Editing a Nanobody Against a Root-Knot Nematode CUB Domain

The target is a CUB domain-containing protein from Meloidogyne, the root-knot nematodes; the stretch shown may be one domain of it: MKHALEYLTITGTSSEQNELTGTIGNDDFTSREFSSCHWHLQAPQGKLIELEVVRLGSQTSCHEACFYGNVEFKLRADFTRTGIRMCCQSDIPPTGLKLLSETNLVVLSLYTRKGTQTFTLRHRYI

The binder we start from is a nanobody of 114 residues: DVQLQESGGGLVQAGGSLRLSCAASGSVSDLYSMGWWRQAPGKEREFVARIYRRGITELADSVKGRFTISIDSAENTLALQMNRLKPEDTAVYYCFALVDRWYWGQGTQVTVSS

Predicted starting complex, target first:
Amino acid sequence: MKHALEYLTITGTSSEQNELTGTIGNDDFTSREFSSCHWHLQAPQGKLIELEVVRLGSQTSCHEACFYGNVEFKLRADFTRTGIRMCCQSDIPPTGLKLLSETNLVVLSLYTRKGTQTFTLRHRYI
Amino acid sequence: DVQLQESGGGLVQAGGSLRLSCAASGSVSDLYSMGWWRQAPGKEREFVARIYRRGITELADSVKGRFTISIDSAENTLALQMNRLKPEDTAVYYCFALVDRWYWGQGTQVTVSS
């Protein structure tokens, strides 16, 4: 799967946890080019999306400079700018990482060229 | 590459105040947020405060009303004003910056004596 696109509507339930898990690749996967999968998360107009990143990465994806893959969070209004990229569980503080979008739209991307890359996050709008 | 330099830690009596600073340098044009985590001996690192590039702030419940976070975005210098300090605030305070990824500072010790 070279490119995939998913759409998800964000519900605004308060502290109730709506979780999203994404996975790309597998233990035997190797490629010179990145494979990717994208999620477009959308909240109602005028709302912002809050994400809490629970888990990142796998054994093979946690590598210096995220050479083998990453999760990219595009939180800014200008989606042409480079997003925030992470690949290791050590990139997340033990109490979780909260991210807040600038608009009602977030683009998440998973990339891999070796092994599995994964994330788990909670989401809501505010 | 982003470099974070913390300063302002030290020893203070309970009820006192300290102001921590963190200067971010390097490739910081896309700075998304900055903030502070802390780690007390024998405990996990915990969130203290963060500020997003658009000025929205968040503070941990345990420090609301006592700590204030601010940033000089022109100089990418973060400040944490800590008032009415308690012995429970004793920890190493780590600056973080979120740009293209997470960057962590070396930490600065804050010790609050009773």
């Amino acid at each position: 799967m070279k490119h995939a696109l998913e759409y998800l509507t964000i519900t605004g339930t308060s502290s109730e946890q709506n979780e999203l898990t994404g996975t790309i690749g597998n233990d035997d996967f190797t490629s010179r080019e990145f494979s990717s999968c994208h999620w477009h998360l959308q909240a109602p107009q005028g709302k912002l999306i809050e994400l809490e990143v629970v888990r990142l990465g796998s054994q093979t994806s946690c590598h210096e400079a995220c050479f083998y893959g990453n999760v990219e969070f595009k939180l800014r209004a200008d989606f042409t700018r480079t997003g925030i990229r992470m690949c290791c569980q050590s990139d997340i503080p033990p109490t979780g990482l909260k991210l807040l979008s600038e608009t009602n739209l977030v683009v998440l991307s998973l990339y891999t060229r070796k092994g599995t890359q994964t994330f788990t996050l909670r989401h809501r709008y505010i | 590459d982003v470099q974070l330099q913390e300063s302002g830690g030290g020893l203070v009596q309970a009820g006192g105040s300290l102001r921590l600073s963190c200067a971010a340098s390097g490739s910081v044009s896309d700075l998304y947020s900055m903030g502070w985590w802390r780690q007390a001996p024998g405990k996990e690192r915990e969130f203290v405060a963060r500020i997003y590039r658009r000025g929205i702030t968040e503070l941990a419940d345990s420090v609301k009303g006592r700590f204030t976070i601010s940033i000089d975005s022109a100089e990418n210098t973060l400040a944490l004003q800590m008032n009415r300090l308690k012995p429970e605030d004793t920890a190493v305070y780590y600056c973080f910056a979120l740009v293209d990824r997470w960057y962590w500072g070396q930490g600065t010790q804050v010790t609050v004596s009773s």

Every structure here, and every gain or loss in binding, is a computed prediction, not a laboratory measurement. Residues are numbered straight along each chain, not by an antibody scheme.

The modelled site on the target is a greasy patch with charges around it. Strand residues I84, L97, L99 and L100, with L75 from a loop, supply the grease. P93 and P94 sit on a neighbouring loop. The charges include R76, R81 and K98 on the positive side, E50 and E102 on the negative. The nanobody meets this surface with its three loops, CDR1, CDR2 and CDR3, and with a few framework residues. We change it step by step, always comparing with the best version so far, the working design.

Our first mutant carries D30S, R54N, D100L and R101V. In CDR1, the binder's D30 bonds through its backbone to the target's R76 and forms salt bridges with R76 and R81. In CDR2, R54 packs against E102 and pairs with its charge. In CDR3, D100 shares a backbone-to-backbone hydrogen bond with R85, while R101 only grazes I84 and R85. This mutant's predicted binding to the target falls far below that of the working design, which stays as it is. The model finds no dependable placement, so new contacts can't be read. One likely factor is D30S, which removes a negative charge facing two arginines, but the four replacements aren't separated.

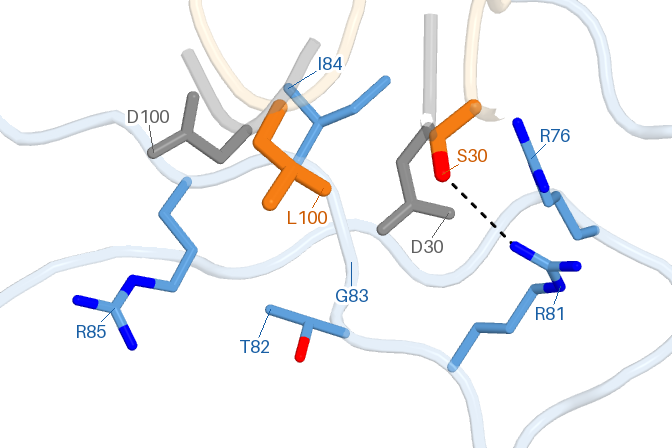
D30S and D100L in close-up, with the old side chains gray, the new ones orange and target residues, including R76, R81 and R85, blue. These views use one predicted model apiece and draw its polar contacts as dashes; a bond that most other predictions lack is treated as absent in the text.

Next come D30W, L31Q, R53K and R101W. We have met D30 and R101. L31, also in CDR1, lightly touches the target's R76. R53, in CDR2, lies against R76 despite their matching charges, and makes a salt bridge with E102. Introduced into the binder together, these replacements give an affinity predicted to be badly compromised, and we keep the working design. Again the pose is too uncertain to show what the new side chains do. D30W, like D30S, gives up the acidic charge near R76 and R81, which may contribute.

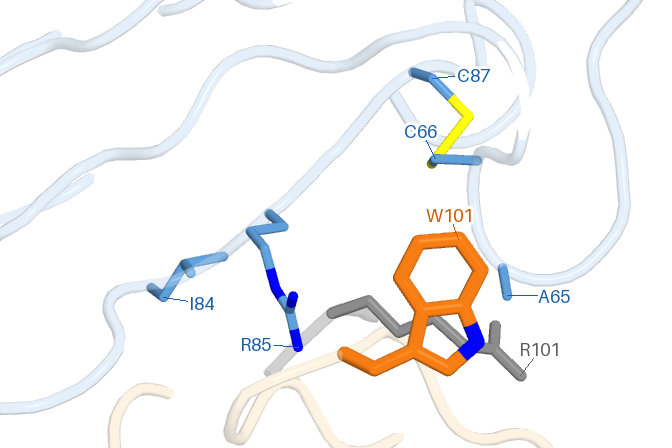
R101W in close-up, with the target's I84, R85 and nearby residues.

This mutant combines S29T, Y32V, L98K and D100L. In CDR1, S29 brushes R81, and Y32 packs on L75 and I84 while its side chain hydrogen-bonds to the backbone of L100. In CDR3, L98 packs on I84, and D100 holds its backbone bond to R85. The predicted affinity change is a steep decline from the working design, which remains in place. No trustworthy set of new contacts emerges. L98K plausibly hurts by putting a charge where a greasy side chain met I84, though it shares the blame with three other replacements.

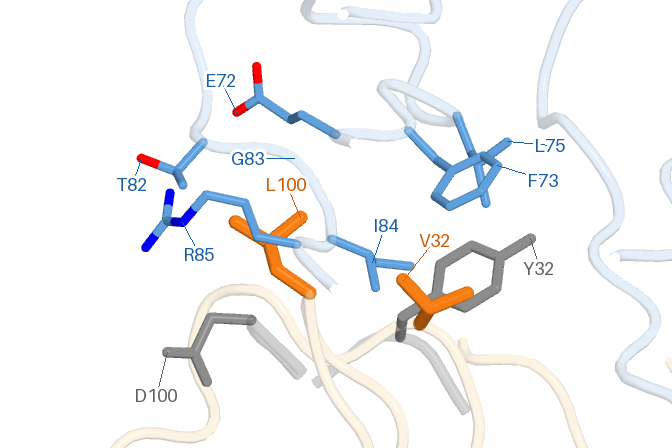
Y32V and D100L, with the mutant laid onto the earlier design's pose, near the target's L75, I84 and R85.

Now R50K, R53Y, L98T and V99F. R50, in CDR2, just reaches the target's K98. R53 sits between R76 and E102, L98 packs on I84, and its CDR3 neighbour V99 makes only slight contact with I84. With all four replaced, the interface is predicted to be less stable, and the working design stands. The modelled placement is unreliable, so the new contacts stay unknown. L98T offers I84 a smaller, more polar partner, a possible reason that this combination can't confirm.

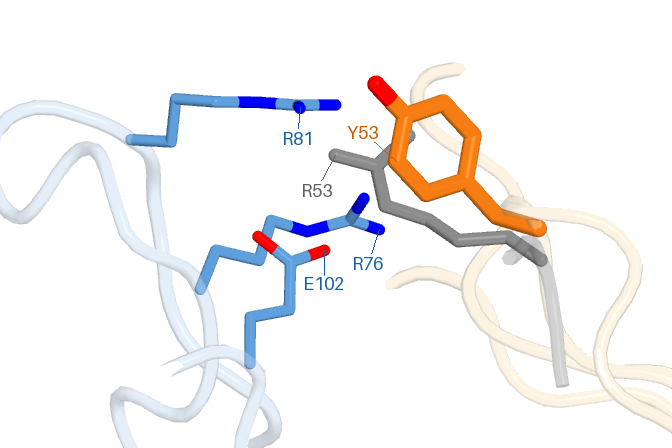
R53Y in close-up, with the target's R76, R81 and E102.

Here R53D stands alone. The old arginine packs on the target's R76, a like charge, and pairs with E102. Built from the working design, this mutant is predicted to be neither clearly stronger nor weaker toward the target, so we don't carry it forward. The new D53 forms a salt bridge with R76 and now sits near the like charge of E102. The likely reading is a trade: one attraction and one repulsion swap places.

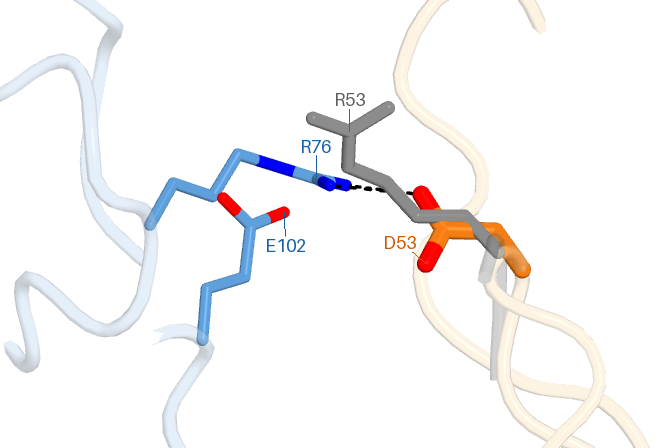
R53D in close-up, between the target's R76 and E102.

The next mutant takes Y32A, Y52G, R54G and R101N. Y32 covers the target's L75 and I84 and bonds to the backbone of L100. Y52, in CDR2, packs on L100. R54 pairs with E102, and R101 skims I84 and R85. Together these replacements are predicted to lower binding, and the working design is unchanged. The model can't place the complex with confidence. Y32A removes a ring from the greasy patch, which probably doesn't help, but the individual costs are hidden.

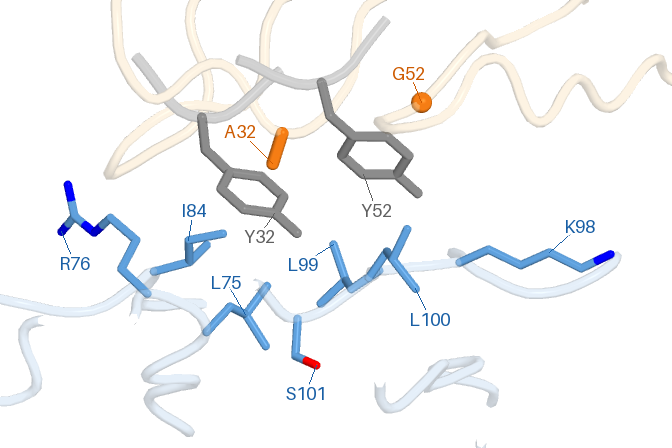
Y32A and Y52G in close-up, with the target's L75, I84, L99 and L100 among the residues drawn.

R101N now goes in by itself. The old arginine makes only marginal contact with the target's I84 and R85. The R101N mutant's predicted binding underperforms the working design, so the arginine stays. With no reliable pose for N101, we can't name its new partners. Nor do the old contacts, slight as they are, explain the loss.

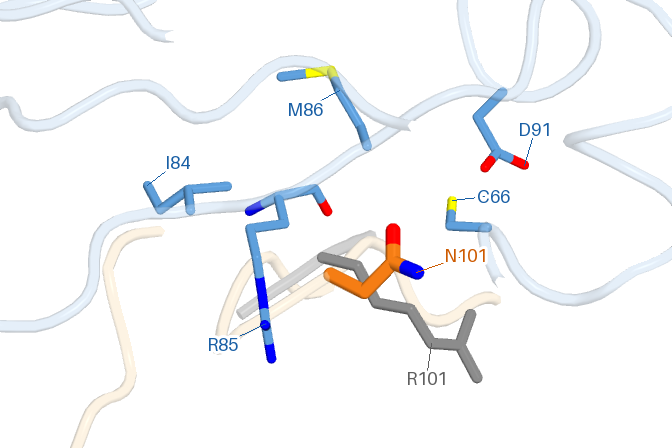
R101N in close-up, with the target's I84, R85 and D91 among the residues drawn.

Back to position 53, with R53T. As before, the arginine rests on the target's R76 and pairs with E102. Introduced into the binder, R53T gives an affinity predicted to be about conserved, and we retain R53. T53 makes no consistent contact with the target. Being uncharged, it gives up both the attraction to E102 and the repulsion from R76, which may roughly cancel.

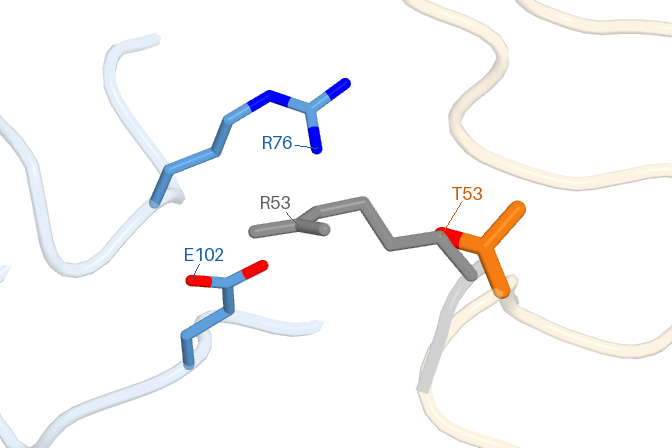
R53T in close-up, with the target's R76 and E102.

Another four arrive together: D30S, R53Y, R54K and L98F. D30 faces the target's R76 and R81, R53 lies between R76 and E102, R54 pairs with E102, and L98 packs on I84. The predicted affinity change is a large decline, and nothing is carried forward. The new contacts can't be resolved. Losing the acid at position 30 is again a plausible contributor, though not an isolated one.

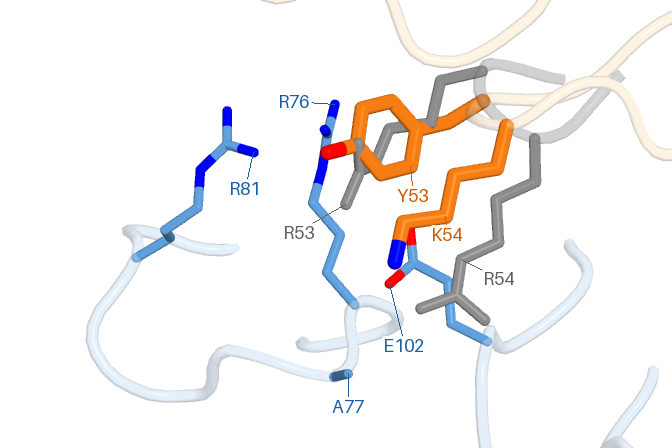
R53Y and R54K in close-up, with the target's R76, A77, R81 and E102.

The following mutant has L31V, R50G, Y52N and I56V. L31 lightly meets the target's R76, and R50 lightly meets K98. Y52 and I56, both in CDR2, pack on L100. After these replacements the interface is predicted to be about as stable as before, and the working design holds its place. None of the four new residues keeps a steady target contact. Elsewhere in the binder, Y32 gains packing on R76, while framework residues W37 and W104 lose theirs on P93. Those shifts don't explain why the prediction stays level.

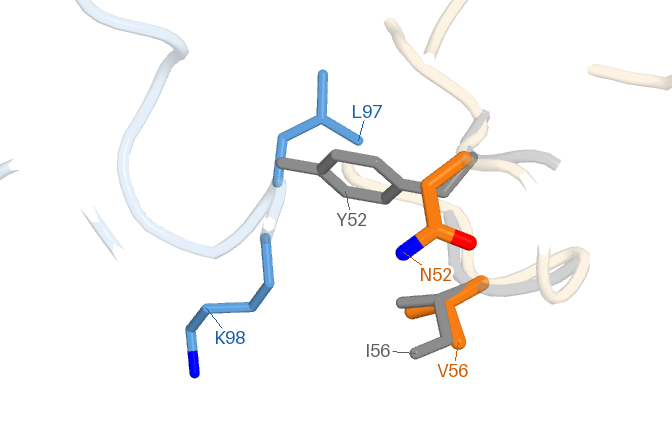
Y52N and I56V, with the old binder laid onto the new pose, near the target's L97 and K98.

R54G is tested alone. The arginine packs on the target's E102 and makes a salt bridge with it. This mutant, built from the working design, is predicted to be the weaker binder, so R54 stays. The pose is again too doubtful for new contacts. Glycine has no side chain to pack on E102 or pair with it, and that is the likely cost.

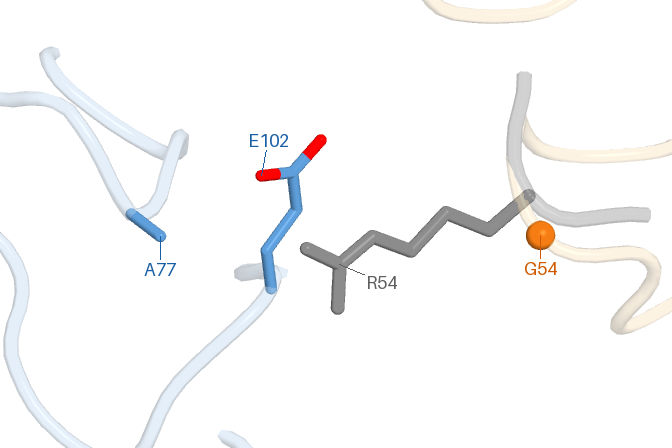
R54G in close-up, with the target's A77 and E102.

Now V99M, in CDR3. The old valine makes only a faint contact with the target's I84. Here the replacement is predicted to raise binding, and M99 joins the working design. Yet M99 touches I84 as faintly as V99 does, and framework W104 loses its packing on P93. Methionine is longer and still hydrophobic, but the listed contacts don't account for the gain.

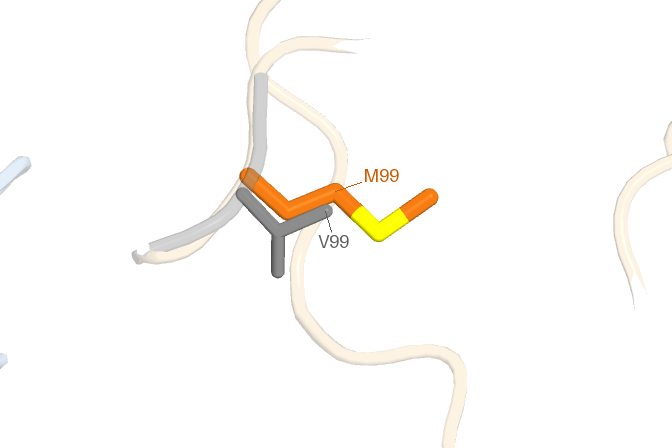
V99M in close-up, with no target residue near enough to be drawn.

On that new background we try D100E. D100 holds a backbone-to-backbone hydrogen bond with the target's R85. The D100E mutant's predicted binding roughly parallels the working design's, so we keep D100. E100 preserves the same bond. That makes sense: the bond doesn't use the side chain, and the replacement keeps the negative charge.

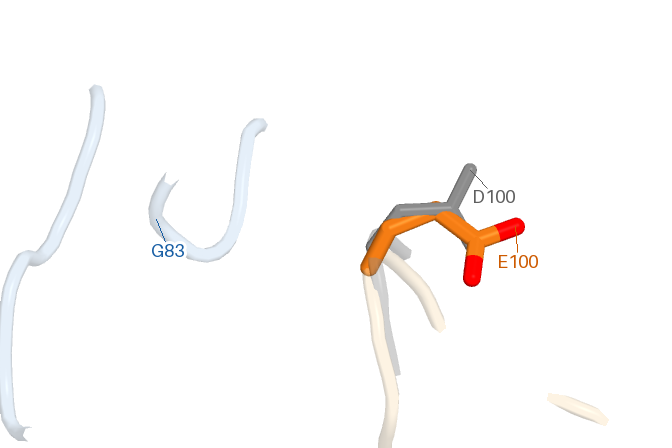
D100E in close-up, with the target's G83.

D30E is next. In the current model, D30 packs on the target's R76 and forms a salt bridge with R81. Introduced into the binder, D30E gives an affinity predicted to be essentially conserved, and D30 remains. E30 packs on R76 and pairs with both R76 and R81. Framework W104 regains P93, while R53 loses its packing on R76. Keeping the negative charge probably keeps the position working.

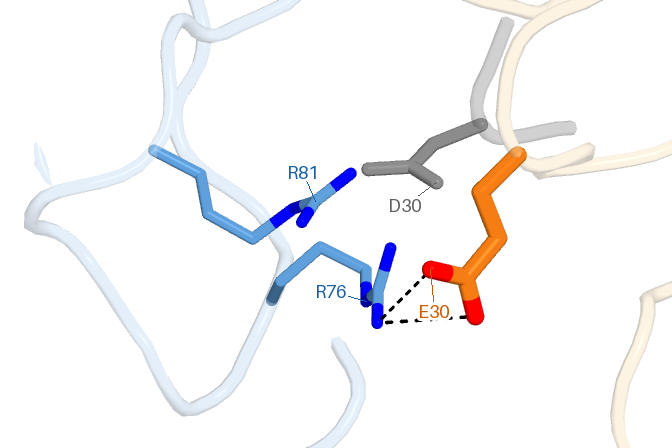
D30E in close-up, with the target's R76 and R81.

We move to W102S, near the end of CDR3. In the working design, the tryptophan packs on the target's P93 and L97. The predicted affinity change is a large improvement, and S102 is carried forward alongside M99. The serine side chain hydrogen-bonds to the backbone of D91. Meanwhile the binder's F96 packs on P93 and L97, and L98 adds contact with L97. Plausibly, the smaller residue leaves room for these neighbours to cover the greasy surface.

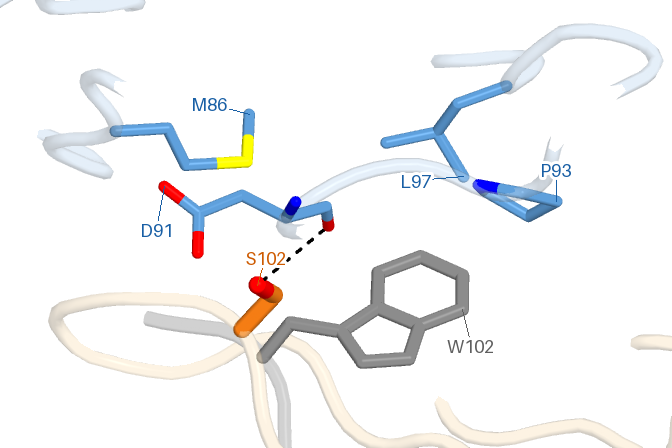
W102S in close-up, with the target's M86, D91, P93 and L97.

The next mutant joins L31A, Y32H, R54L and I56S. L31 now has no steady target contact. Y32 covers L75 and I84 and bonds to the backbone of L100. R54 packs on E102, pairs with it and bonds to its backbone, while I56 packs on L100. With these replacements the interface is predicted to be more stable, and all four enter the working design. H32 keeps the old contacts and also packs on L99 and L100. L54 still packs on E102 without the salt bridge, and A31 and S56 make only light contacts, with R76 and L100. D30 gains a backbone bond to R76 but loses its salt bridges. The broader contact of H32 may help, but no single replacement can claim the gain.

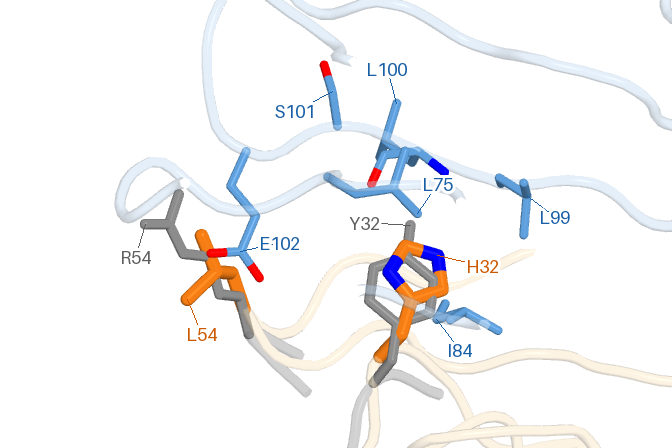
Y32H and R54L in close-up, with the target's L75, I84, L99, L100 and E102 among the residues drawn.

On this background we return to R53Y, this time alone. R53 packs on the target's R76 and pairs with E102. Built from the working design, the mutant is predicted to be the weaker binder, so R53 stays. Y53 packs on both R76 and E102, and its side chain bonds to the backbone of E102. S102 gains packing on D91, while Y52 loses L99. More contact at position 53 doesn't bring a better prediction, and the contacts don't clearly say why.

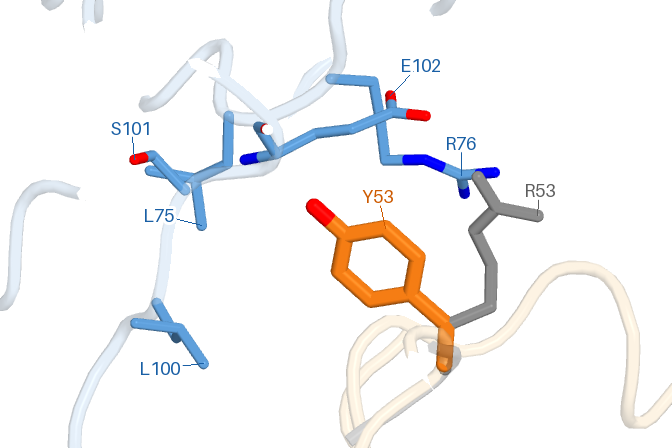
R53Y in close-up, with the target's R76, L100 and E102 among the residues drawn.

So the overall best is the starting nanobody with L31A, Y32H, R54L, I56S, V99M and W102S, and it is predicted to bind far better than the start: DVQLQESGGGLVQAGGSLRLSCAASGSVSDAHSMGWWRQAPGKEREFVARIYRLGSTELADSVKGRFTISIDSAENTLALQMNRLKPEDTAVYYCFALMDRSYWGQGTQVTVSS

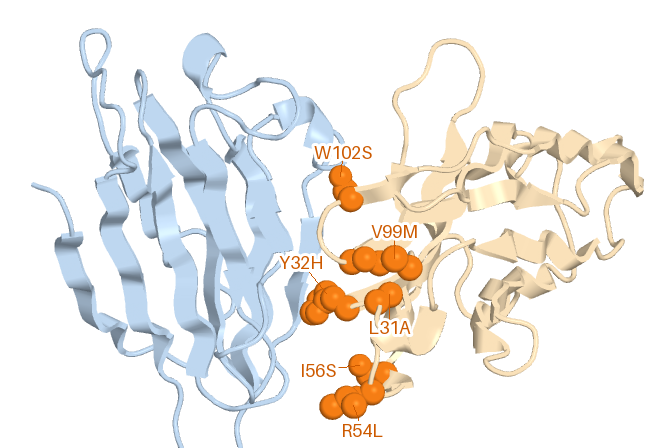
The whole final complex, with the target pale blue, the binder pale orange and the side chains that differ from the start shown as orange spheres.

What does this target want from a binder? The predictions favor an acid at position 30, near R76 and R81: glutamate does about as well as aspartate, while serine and tryptophan appear only in combinations that fare far worse. At 32 they favor a ring over L75, I84 and L100. Histidine arrives in a successful group; valine and alanine sit in failing ones.

Position 53 tolerates arginine, aspartate or threonine, but tyrosine alone is predicted to cost binding. At 54, avoid glycine. Leucine is acceptable in the winning group, so a salt bridge to E102 seems dispensable there, provided something still packs.

In CDR3, keep L98 greasy against I84 and L97, though its replacements were never tested alone. Methionine at 99 and arginine at 101 are favored for reasons the contacts leave open. Position 100 accepts either acid, with its backbone bonded to R85; leucine there appears only in failing groups. At 102, choose a small polar residue that can reach the backbone of D91, and let F96 and L98 cover L97. Bulk isn't automatically better at this site, and neither is a longer list of contacts.